How do you grip a surface where greasy side chains sit right beside polar groups that are content in water? That is the problem at this site on the TATA-box-binding protein from Euryarchaeota. Its helices present leucines and a methionine among asparagines, while nearby loops add a tyrosine, a proline and a glutamate. Covering the hydrocarbon generally pays, but burying a polar group without a partner has a cost.

The target sequence: MASADLKTDLNLNAIALGLGLENIEYEPEQFPGLVYRIKQPKVVVLIFSSGKLVVTGGKSPEECEEGVHIVRMQLENMGLL

The starting binder, a nanobody: QVQLQESGGGLVQAGDSLRLSCAASGRISTLLAMGWFRQAPGKEREFVAASADGNYVADSVKGRFTISRNNAKNTVYLQMNSLKPEDTAVYYCVALVLELDRGTGYPKLYQYWGQGTQVTVSS

Predicted starting complex, target first:
């Protein structure tokens, strides 16, 4: 499990639209974070509107860190960061 | 339950502008976001822009494309300026809607897609 801080507020509705509902779980009445499931590496990234990320499910700390990098790059490319 | 209709596509020359429109209709409970994706032949579908509480555009089109929204009409617009041959694609409208799940009664997110509109930019 790893954590990161993107150090900016995030629009979770825009992120949900951009990542696609097939890859995420987002039920803000039940849990304030957006759950993003990455296939390669196989990790789960929790994305919060505060810019905090929590990564779990990887086989190693390196896979969790790669998950953070993937999310950061995806959000940057979409202009959401 | 929600239907999206794109319009405004066509064939243009490099450097031209186009404005795409997308109107959402049907039973619309809470419209959380609208946006655009595009897909060129042989490529993966690519995020272009989203309008929610703010407006967001992909880095690849920043400075050339602008998204705007008319909330009263549930309509989103994509203004595409300085078009390049690389922008040639089918452009899809997408909407994120919060609806009550009929089976459980709890809020659930649904994502709706339009059928797409072709934009072709010739050099």
């Amino acid at each position: 499990m790893a954590s990161a801080d993107l150090k900016t507020d995030l629009n979770l509705n825009a992120i949900a639209l951009g990542l696609g509902l097939e890859n995420i779980e987002y039920e803000p009445e039940q849990f304030p974070g957006l759950v993003y499931r990455i296939k390669q590496p196989k990790v789960v990234v929790l994305i919060f509107s505060s810019g905090k990320l929590v990564v779990t499910g990887g086989k190693s700390p390196e896979e969790c860190e790669e998950g953070v990098h993937i999310v950061r790059m995806q959000l940057e490319n979409m202009g959401l960061l | 339950q929600v239907q999206l209709q794109e319009s405004g596509g066509g064939l243009v020359q490099a450097g031209d502008s186009l404005r795409l429109s997308c109107a959402a209709s049907g039973r619309i409970s809470t419209l959380l976001a609208m946006g655009w994706f595009r897909q060129a032949p042989g490529k993966e579908r690519e995020f272009v822009a989203a309008s929610a509480d703010g407006n967001y555009v992909a880095d690849s089109v920043k400075g050339r494309f602008t998204i705007s929204r008319n909330n009263a009409k549930n309509t989103v617009y994509l203004q595409m300026n300085s078009l390049k041959p690389e922008d040639t694609a089918v452009y899809y409208c997408v909407a994120l809607v919060l609806e009550l799940d009929r089976g459980t009664g709890y809020p659930k997110l649904y994502q709706y897609w339009g059928q797409g509109t072709q934009v072709t930019v010739s050099s």

All structures and binding outcomes here are computed predictions, with no experiment behind them. Numbering runs sequentially along each chain, not by an antibody scheme.

At the start, the binder's three variable loops, CDR1 to CDR3, all reach the target, and its framework residues F37 and F47 together cover target L17, G18 and M78. Each variant is made from, and compared with, the best design so far, called the template.

The first variant pairs L32Y in CDR1 with V94M in CDR3, where the old side chains rest on target N13 and L17, respectively. It is predicted to lose a great deal of affinity. No reliable bound arrangement emerges. Both replacements add bulk, so crowding is plausible, but either could be responsible.

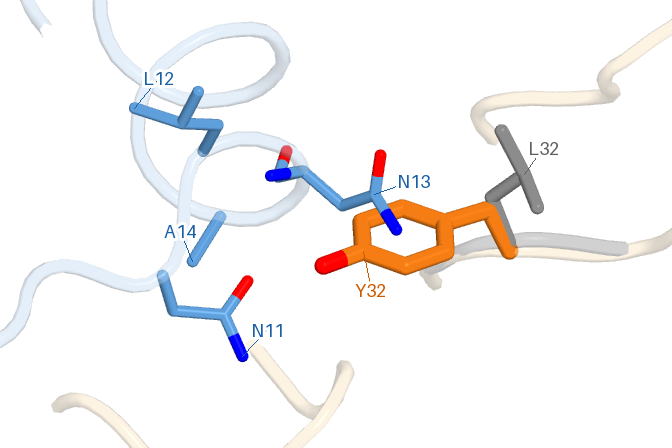
L32Y laid onto the template's pose, with the old side chain gray, the new one orange and target N11, L12, N13 and A14 blue. Here and below, any dashes link polar atoms that lie close in one sampled model; the discussion ignores those that don't recur across predictions.

Next come Y56F in CDR2 and Q111F in CDR3. Binder Y56 hydrogen-bonds to target N11 and lies against A14 and L80, while binder Q111 bonds to the backbone of target L17 and L21. The predicted binding verdict is strongly unfavorable. The complex is too uncertain to read, but phenylalanine can make none of those side-chain hydrogen bonds, which may contribute.

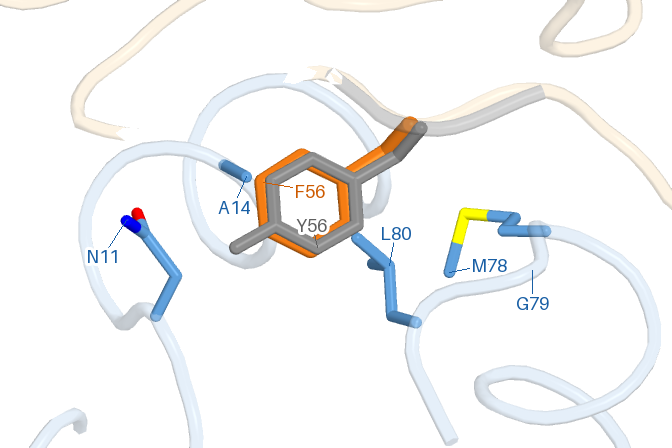
Y56F beside target N11, A14 and L80.

A50T enlarges a CDR2 alanine that only grazes target A14 and L17. The computed call: no real difference. Threonine settles against both residues, yet the added contact brings no clear benefit, and the template keeps alanine.

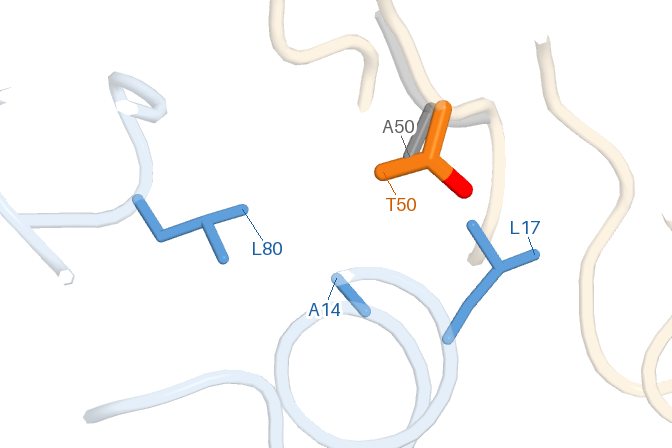
A50T with target A14, L17 and L80.

The binder is next altered by Y110M, at a CDR3 position in faint contact with target L21. Its modelled grip tightens, and M110 joins the template. Methionine makes equally little contact, and binder Q111 loses its hydrogen bond to target L17, so the contacts do not explain the gain.

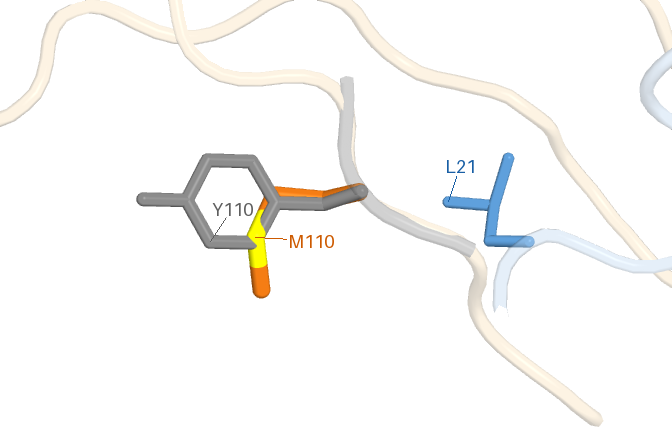
Y110M next to target L21.

A50P, G54L and D59G arrive together in CDR2. Binder A50 brushes target A14 and L17, binder G54 brushes target N11, and binder D59 forms a backbone-to-backbone hydrogen bond with target N77. So here's the deal: this variant is predicted to bind much worse. The proline meets target A14 and L80 and the leucine meets N11 and A14, but binder Y56 loses its hold on that latter pair, and the glycine loses the backbone bond. The new contacts may come at the expense of more useful ones.

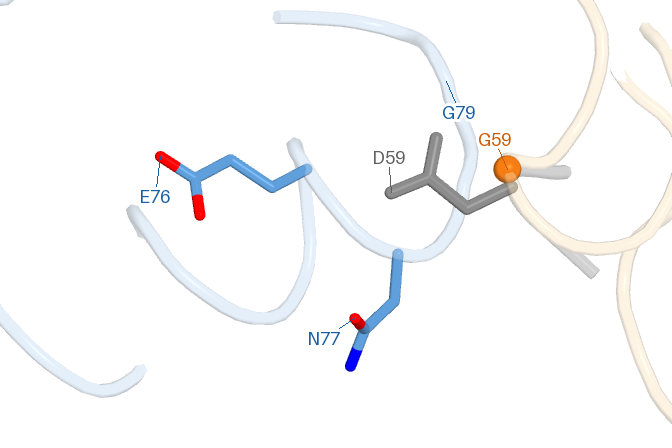
D59G near target E76, N77 and G79.

M34V, at a CDR1 residue that skims target L17, is combined with Q111F, where glutamine touches target L21 and bonds to its backbone. Predicted affinity falls sharply, and no dependable pose is found. Q111F has now appeared in two heavy losses, which casts suspicion on it without isolating it.

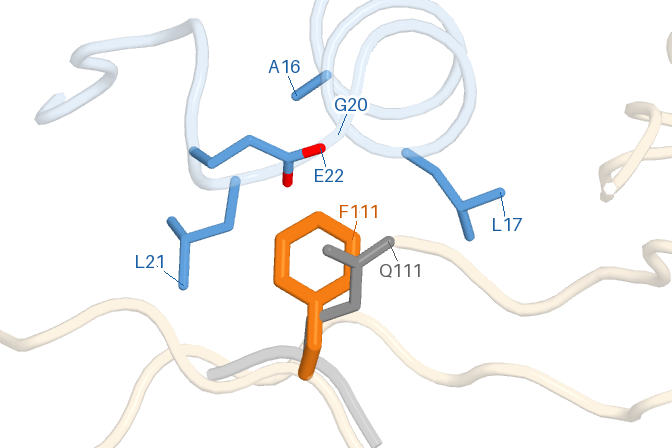
Q111F among target L17, G20, L21 and E22.

Y56L and D59A replace the tyrosine lying on target N11, A14 and L80 and the aspartate paired with target N77. The computed verdict is very unfavorable. Alanine keeps the backbone bond, while leucine holds A14 and L80 but lets go of N11. A new bond from binder K62 to the backbone of target G79 does not rescue the variant. Losing the ring's reach is a plausible cause, though D59A may share the blame.

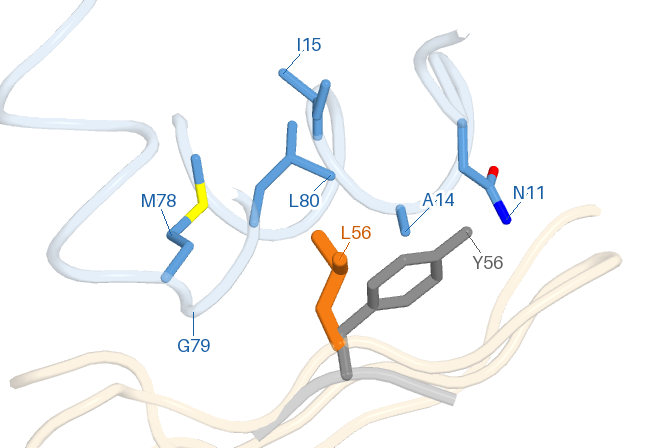
Y56L with target N11, A14 and L80.

L32I, V94G and L96G change the binder's cover over target N13, L17 and L21, with L96 in CDR3 spanning N13 and L21. The predicted call: far worse. The binder cannot be placed with confidence. Two glycines remove much of the hydrocarbon facing this helix and may also make CDR3 floppier.

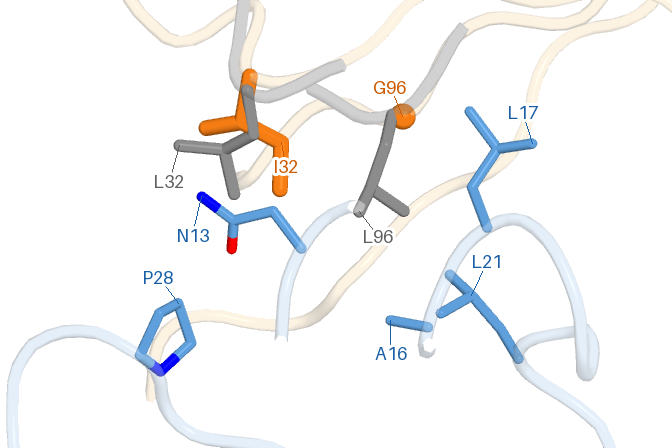
L96G and L32I laid onto the template's pose, near target N13, L17 and L21.

L32H and A58H put histidines in place of the leucine on target N13 and a CDR2 alanine at the fringe of target N77, M78 and G79. The expected grip stays about as it was, and neither is kept. Binder H32 hydrogen-bonds to target N13, and binder H58 bonds to the backbone of target N77 while touching M78. Perhaps these bonds merely repay the cost of taking polar groups out of water.

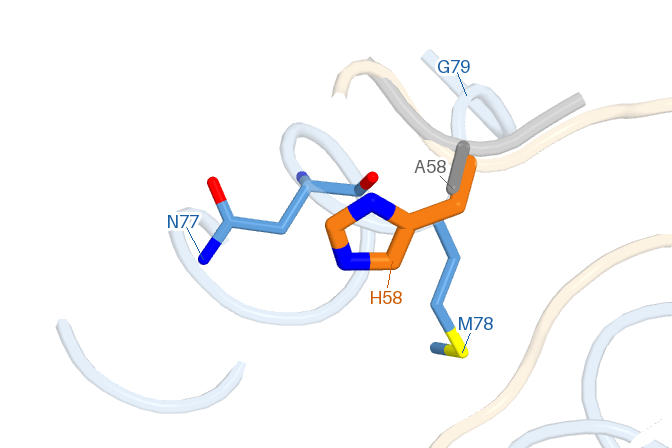
A58H beside target N77, M78 and G79.

Another variant combines L32Y, G35W and A50I. The leucine sits on target N13, while binder G35 in CDR1 and A50 both just reach target L17. The upshot is much weaker predicted binding, with no trustworthy pose. All three side chains grow, and tryptophan in place of glycine seems especially hard to accommodate.

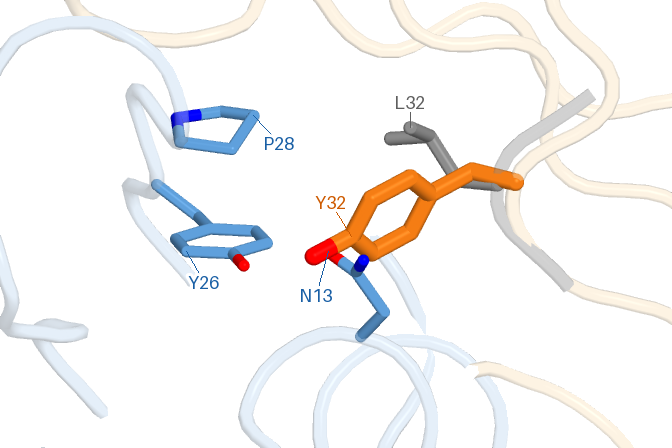
L32Y laid onto the template's pose, with target N13, Y26 and P28.

Q111M, on its own, replaces the amide that bonds to the backbone of target L21. This variant loses affinity in the prediction. Methionine lies against target L17 and L21 but cannot donate a hydrogen bond, suggesting that the bond is worth more here than extra greasy contact.

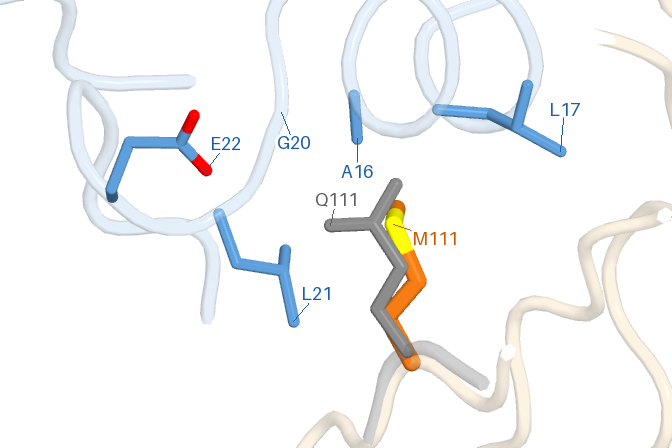
Q111M among target L17, G20, L21 and E22.

L32V and L96I exchange the two leucines on target N13, the second of which also touches L21. The modelled verdict is strongly unfavorable, and no convincing complex forms. Both replacements remain hydrophobic but branch closer to the backbone, so shape may be the trouble.

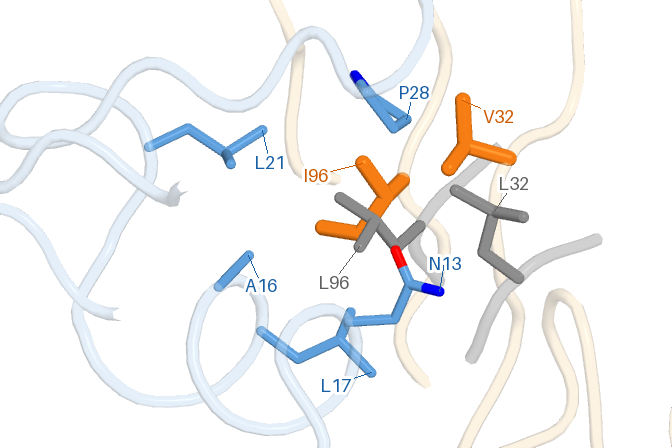
L96I and L32V near target N13, L17 and L21.

L96V changes only the leucine spanning target N13 and L21. The computed call: far worse. This replacement alone is enough to leave the binding pose uncertain. Leucine's reach and more distant branch point probably suit the spot, a reading that also fits the variants with glycine or isoleucine here.

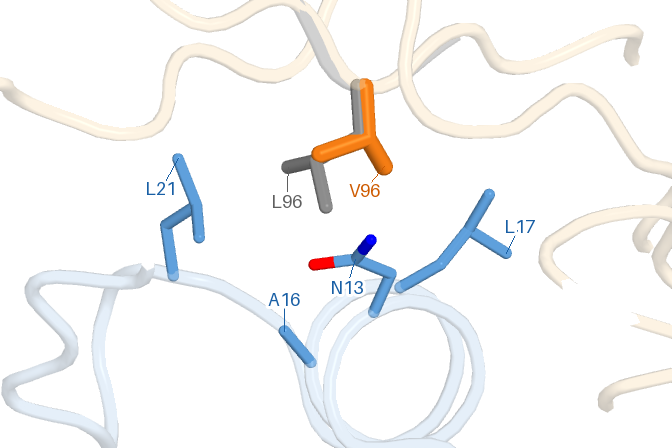
L96V laid onto the template's pose, beside target N13, A16, L17 and L21.

The binder now takes D59T, V94P and L109G. The aspartate pairs with target N77, the valine rests on L17, and the CDR3 leucine covers L21 and Y26. The predicted grip tightens, and all three enter the template. Threonine keeps the backbone pairing and adds a hydrogen bond to the backbone of target N77, proline stays on L17, and glycine bonds backbone to backbone with Y26. Binder Y56 also bonds to target N11 again. These bonds may account for the gain, but no single replacement can claim it.

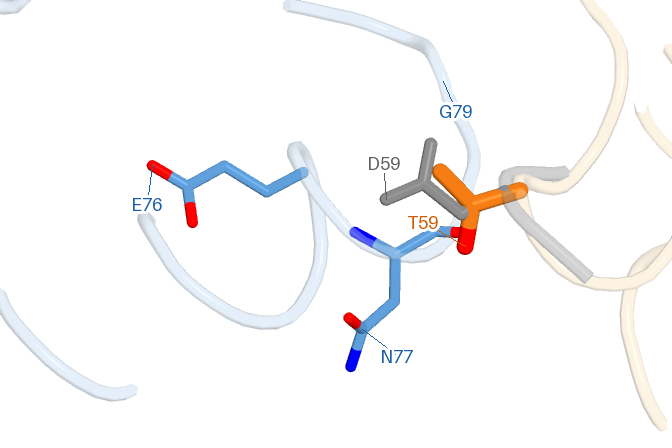
D59T near target E76, N77 and G79.

P94V and G109P revisit the proline on target L17 and the glycine bonded to target Y26. Here's how it turns out: the variant is expected to bind better, and it becomes the template. Valine maintains the L17 contact, while binder P109 trades the backbone bond for packing against target L21, Y26 and P28. Binder F47 now reaches target L17, and the side-chain bond of binder T59 shifts to the backbone of target E76. Proline may both fill the patch and stiffen CDR3, though restoring valine could also help.

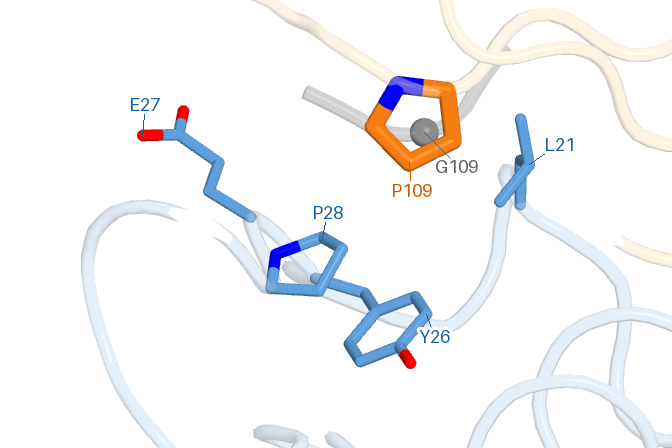
G109P with target L21, Y26 and P28.

T59D and P109L restore the starting residues at the contacts with target E76 and N77 and with L21, Y26 and P28, while Y106S shrinks a CDR3 tyrosine lying on target Q30. The variant loses predicted affinity. Aspartate lacks the E76 bond, leucine misses P28, and serine finds no lasting contact. Binder P107 also leaves target E29. Any of these losses might contribute.

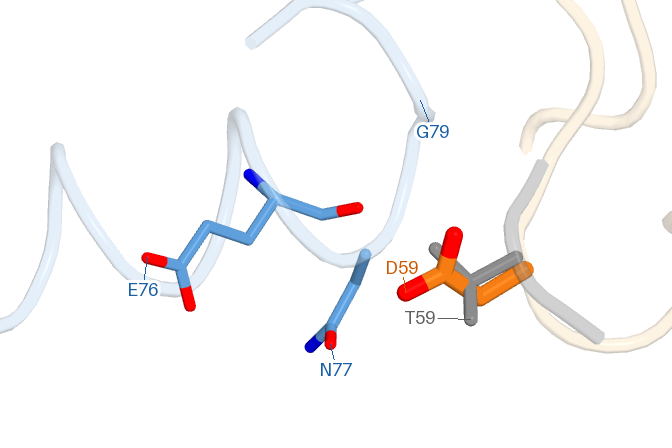
T59D near target E76, N77 and G79.

Y56P and P107A replace the tyrosine on target N11, A14 and L80 and the CDR3 proline on target E29. The predicted verdict is unfavorable. Binder P56 touches only target G79 and L80, the alanine scarcely reaches E29, and binder T59 loses its bond to target E76. Thinner contact from both loops is a likely explanation.

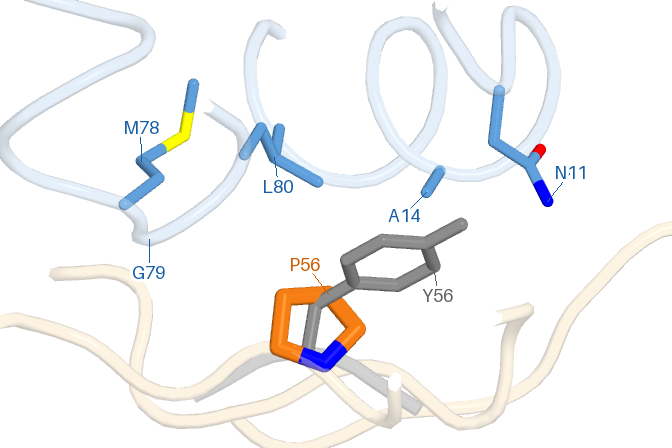
Y56P beside target N11, A14, G79 and L80.

G35A adds just a methyl group where the binder lightly meets target L17. The modelled call: far worse. Alanine now presses on L17, but binder F47 loses that residue and binder P109 loses target L21. The methyl seems to act as a wedge, which would also fit the result for the variant containing G35W.

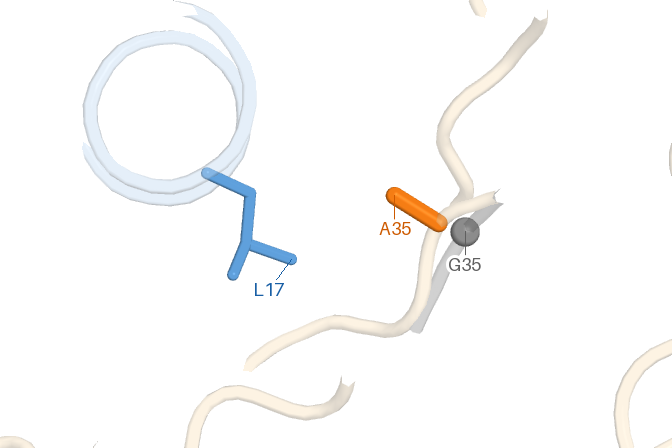
G35A next to target L17.

L98Y alters a CDR3 leucine resting against target E29. The computed grip is essentially unchanged, so leucine stays. Tyrosine only skims target P28 and E29, and binder P109 loses contact with target L21. This edge of the interface appears to tolerate some rearrangement.

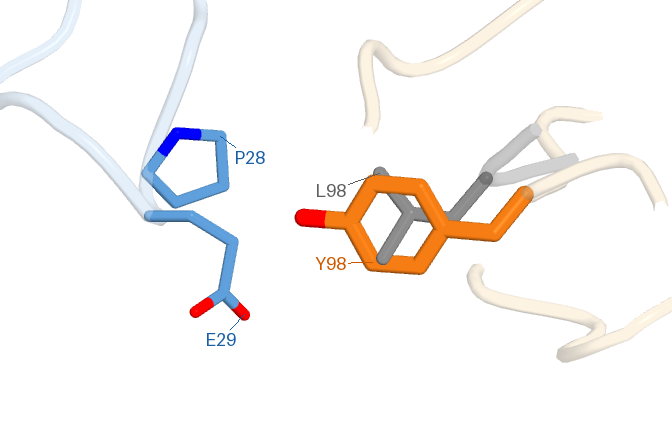
L98Y beside target P28 and E29.

The best design overall carries D59T, L109P and Y110M, with position 94 back at its original valine. It is predicted to bind far better than the starting nanobody, with a confidently modelled interface.

Its sequence: QVQLQESGGGLVQAGDSLRLSCAASGRISTLLAMGWFRQAPGKEREFVAASADGNYVATSVKGRFTISRNNAKNTVYLQMNSLKPEDTAVYYCVALVLELDRGTGYPKPMQYWGQGTQVTVSS

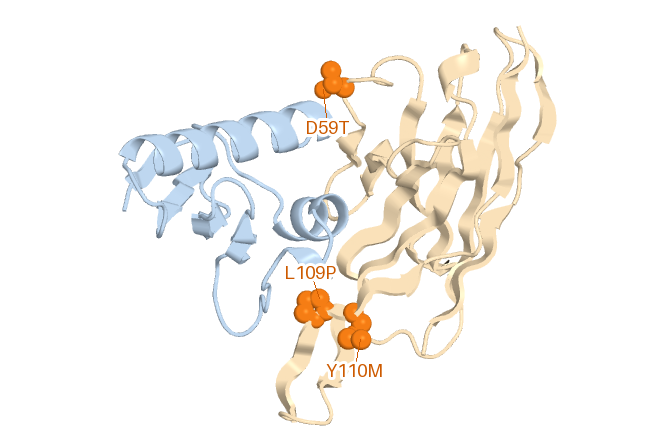
The whole final complex, with the target pale blue, the binder pale orange and the side chains that differ from the start as orange spheres.

So what does this target want? The predictions favor a closely fitted hydrophobic cover over target L17, G18 and L21, supplied by binder F37, F47, V94 and L96, though the two phenylalanines are never varied. The clearest lessons come from single replacements in the binder: keep leucine's reach at 96, leave room with glycine at 35, and offer the target backbone a hydrogen bond from glutamine at 111.

Around that core, the favored binder has tyrosine at 56 spanning target N11, A14 and L80, threonine at 59 bonding to the backbone of target E76 and N77, and proline at 109 against target L21, Y26 and P28. Binder Y106 and P107 extend the cover to target Q30 and E29. Support for these choices comes from combined replacements, so it is less direct. Methionine at binder position 110 helps on its own, for no evident reason.

The predictions argue against adding bulk at binder position 35, shortening 96 or making 111 greasy, and every variant that replaces Y56 fares worse. Extra contact alone is not enough: the added packing of A50T and the new hydrogen bonds of L32H with A58H leave predicted binding about where it was.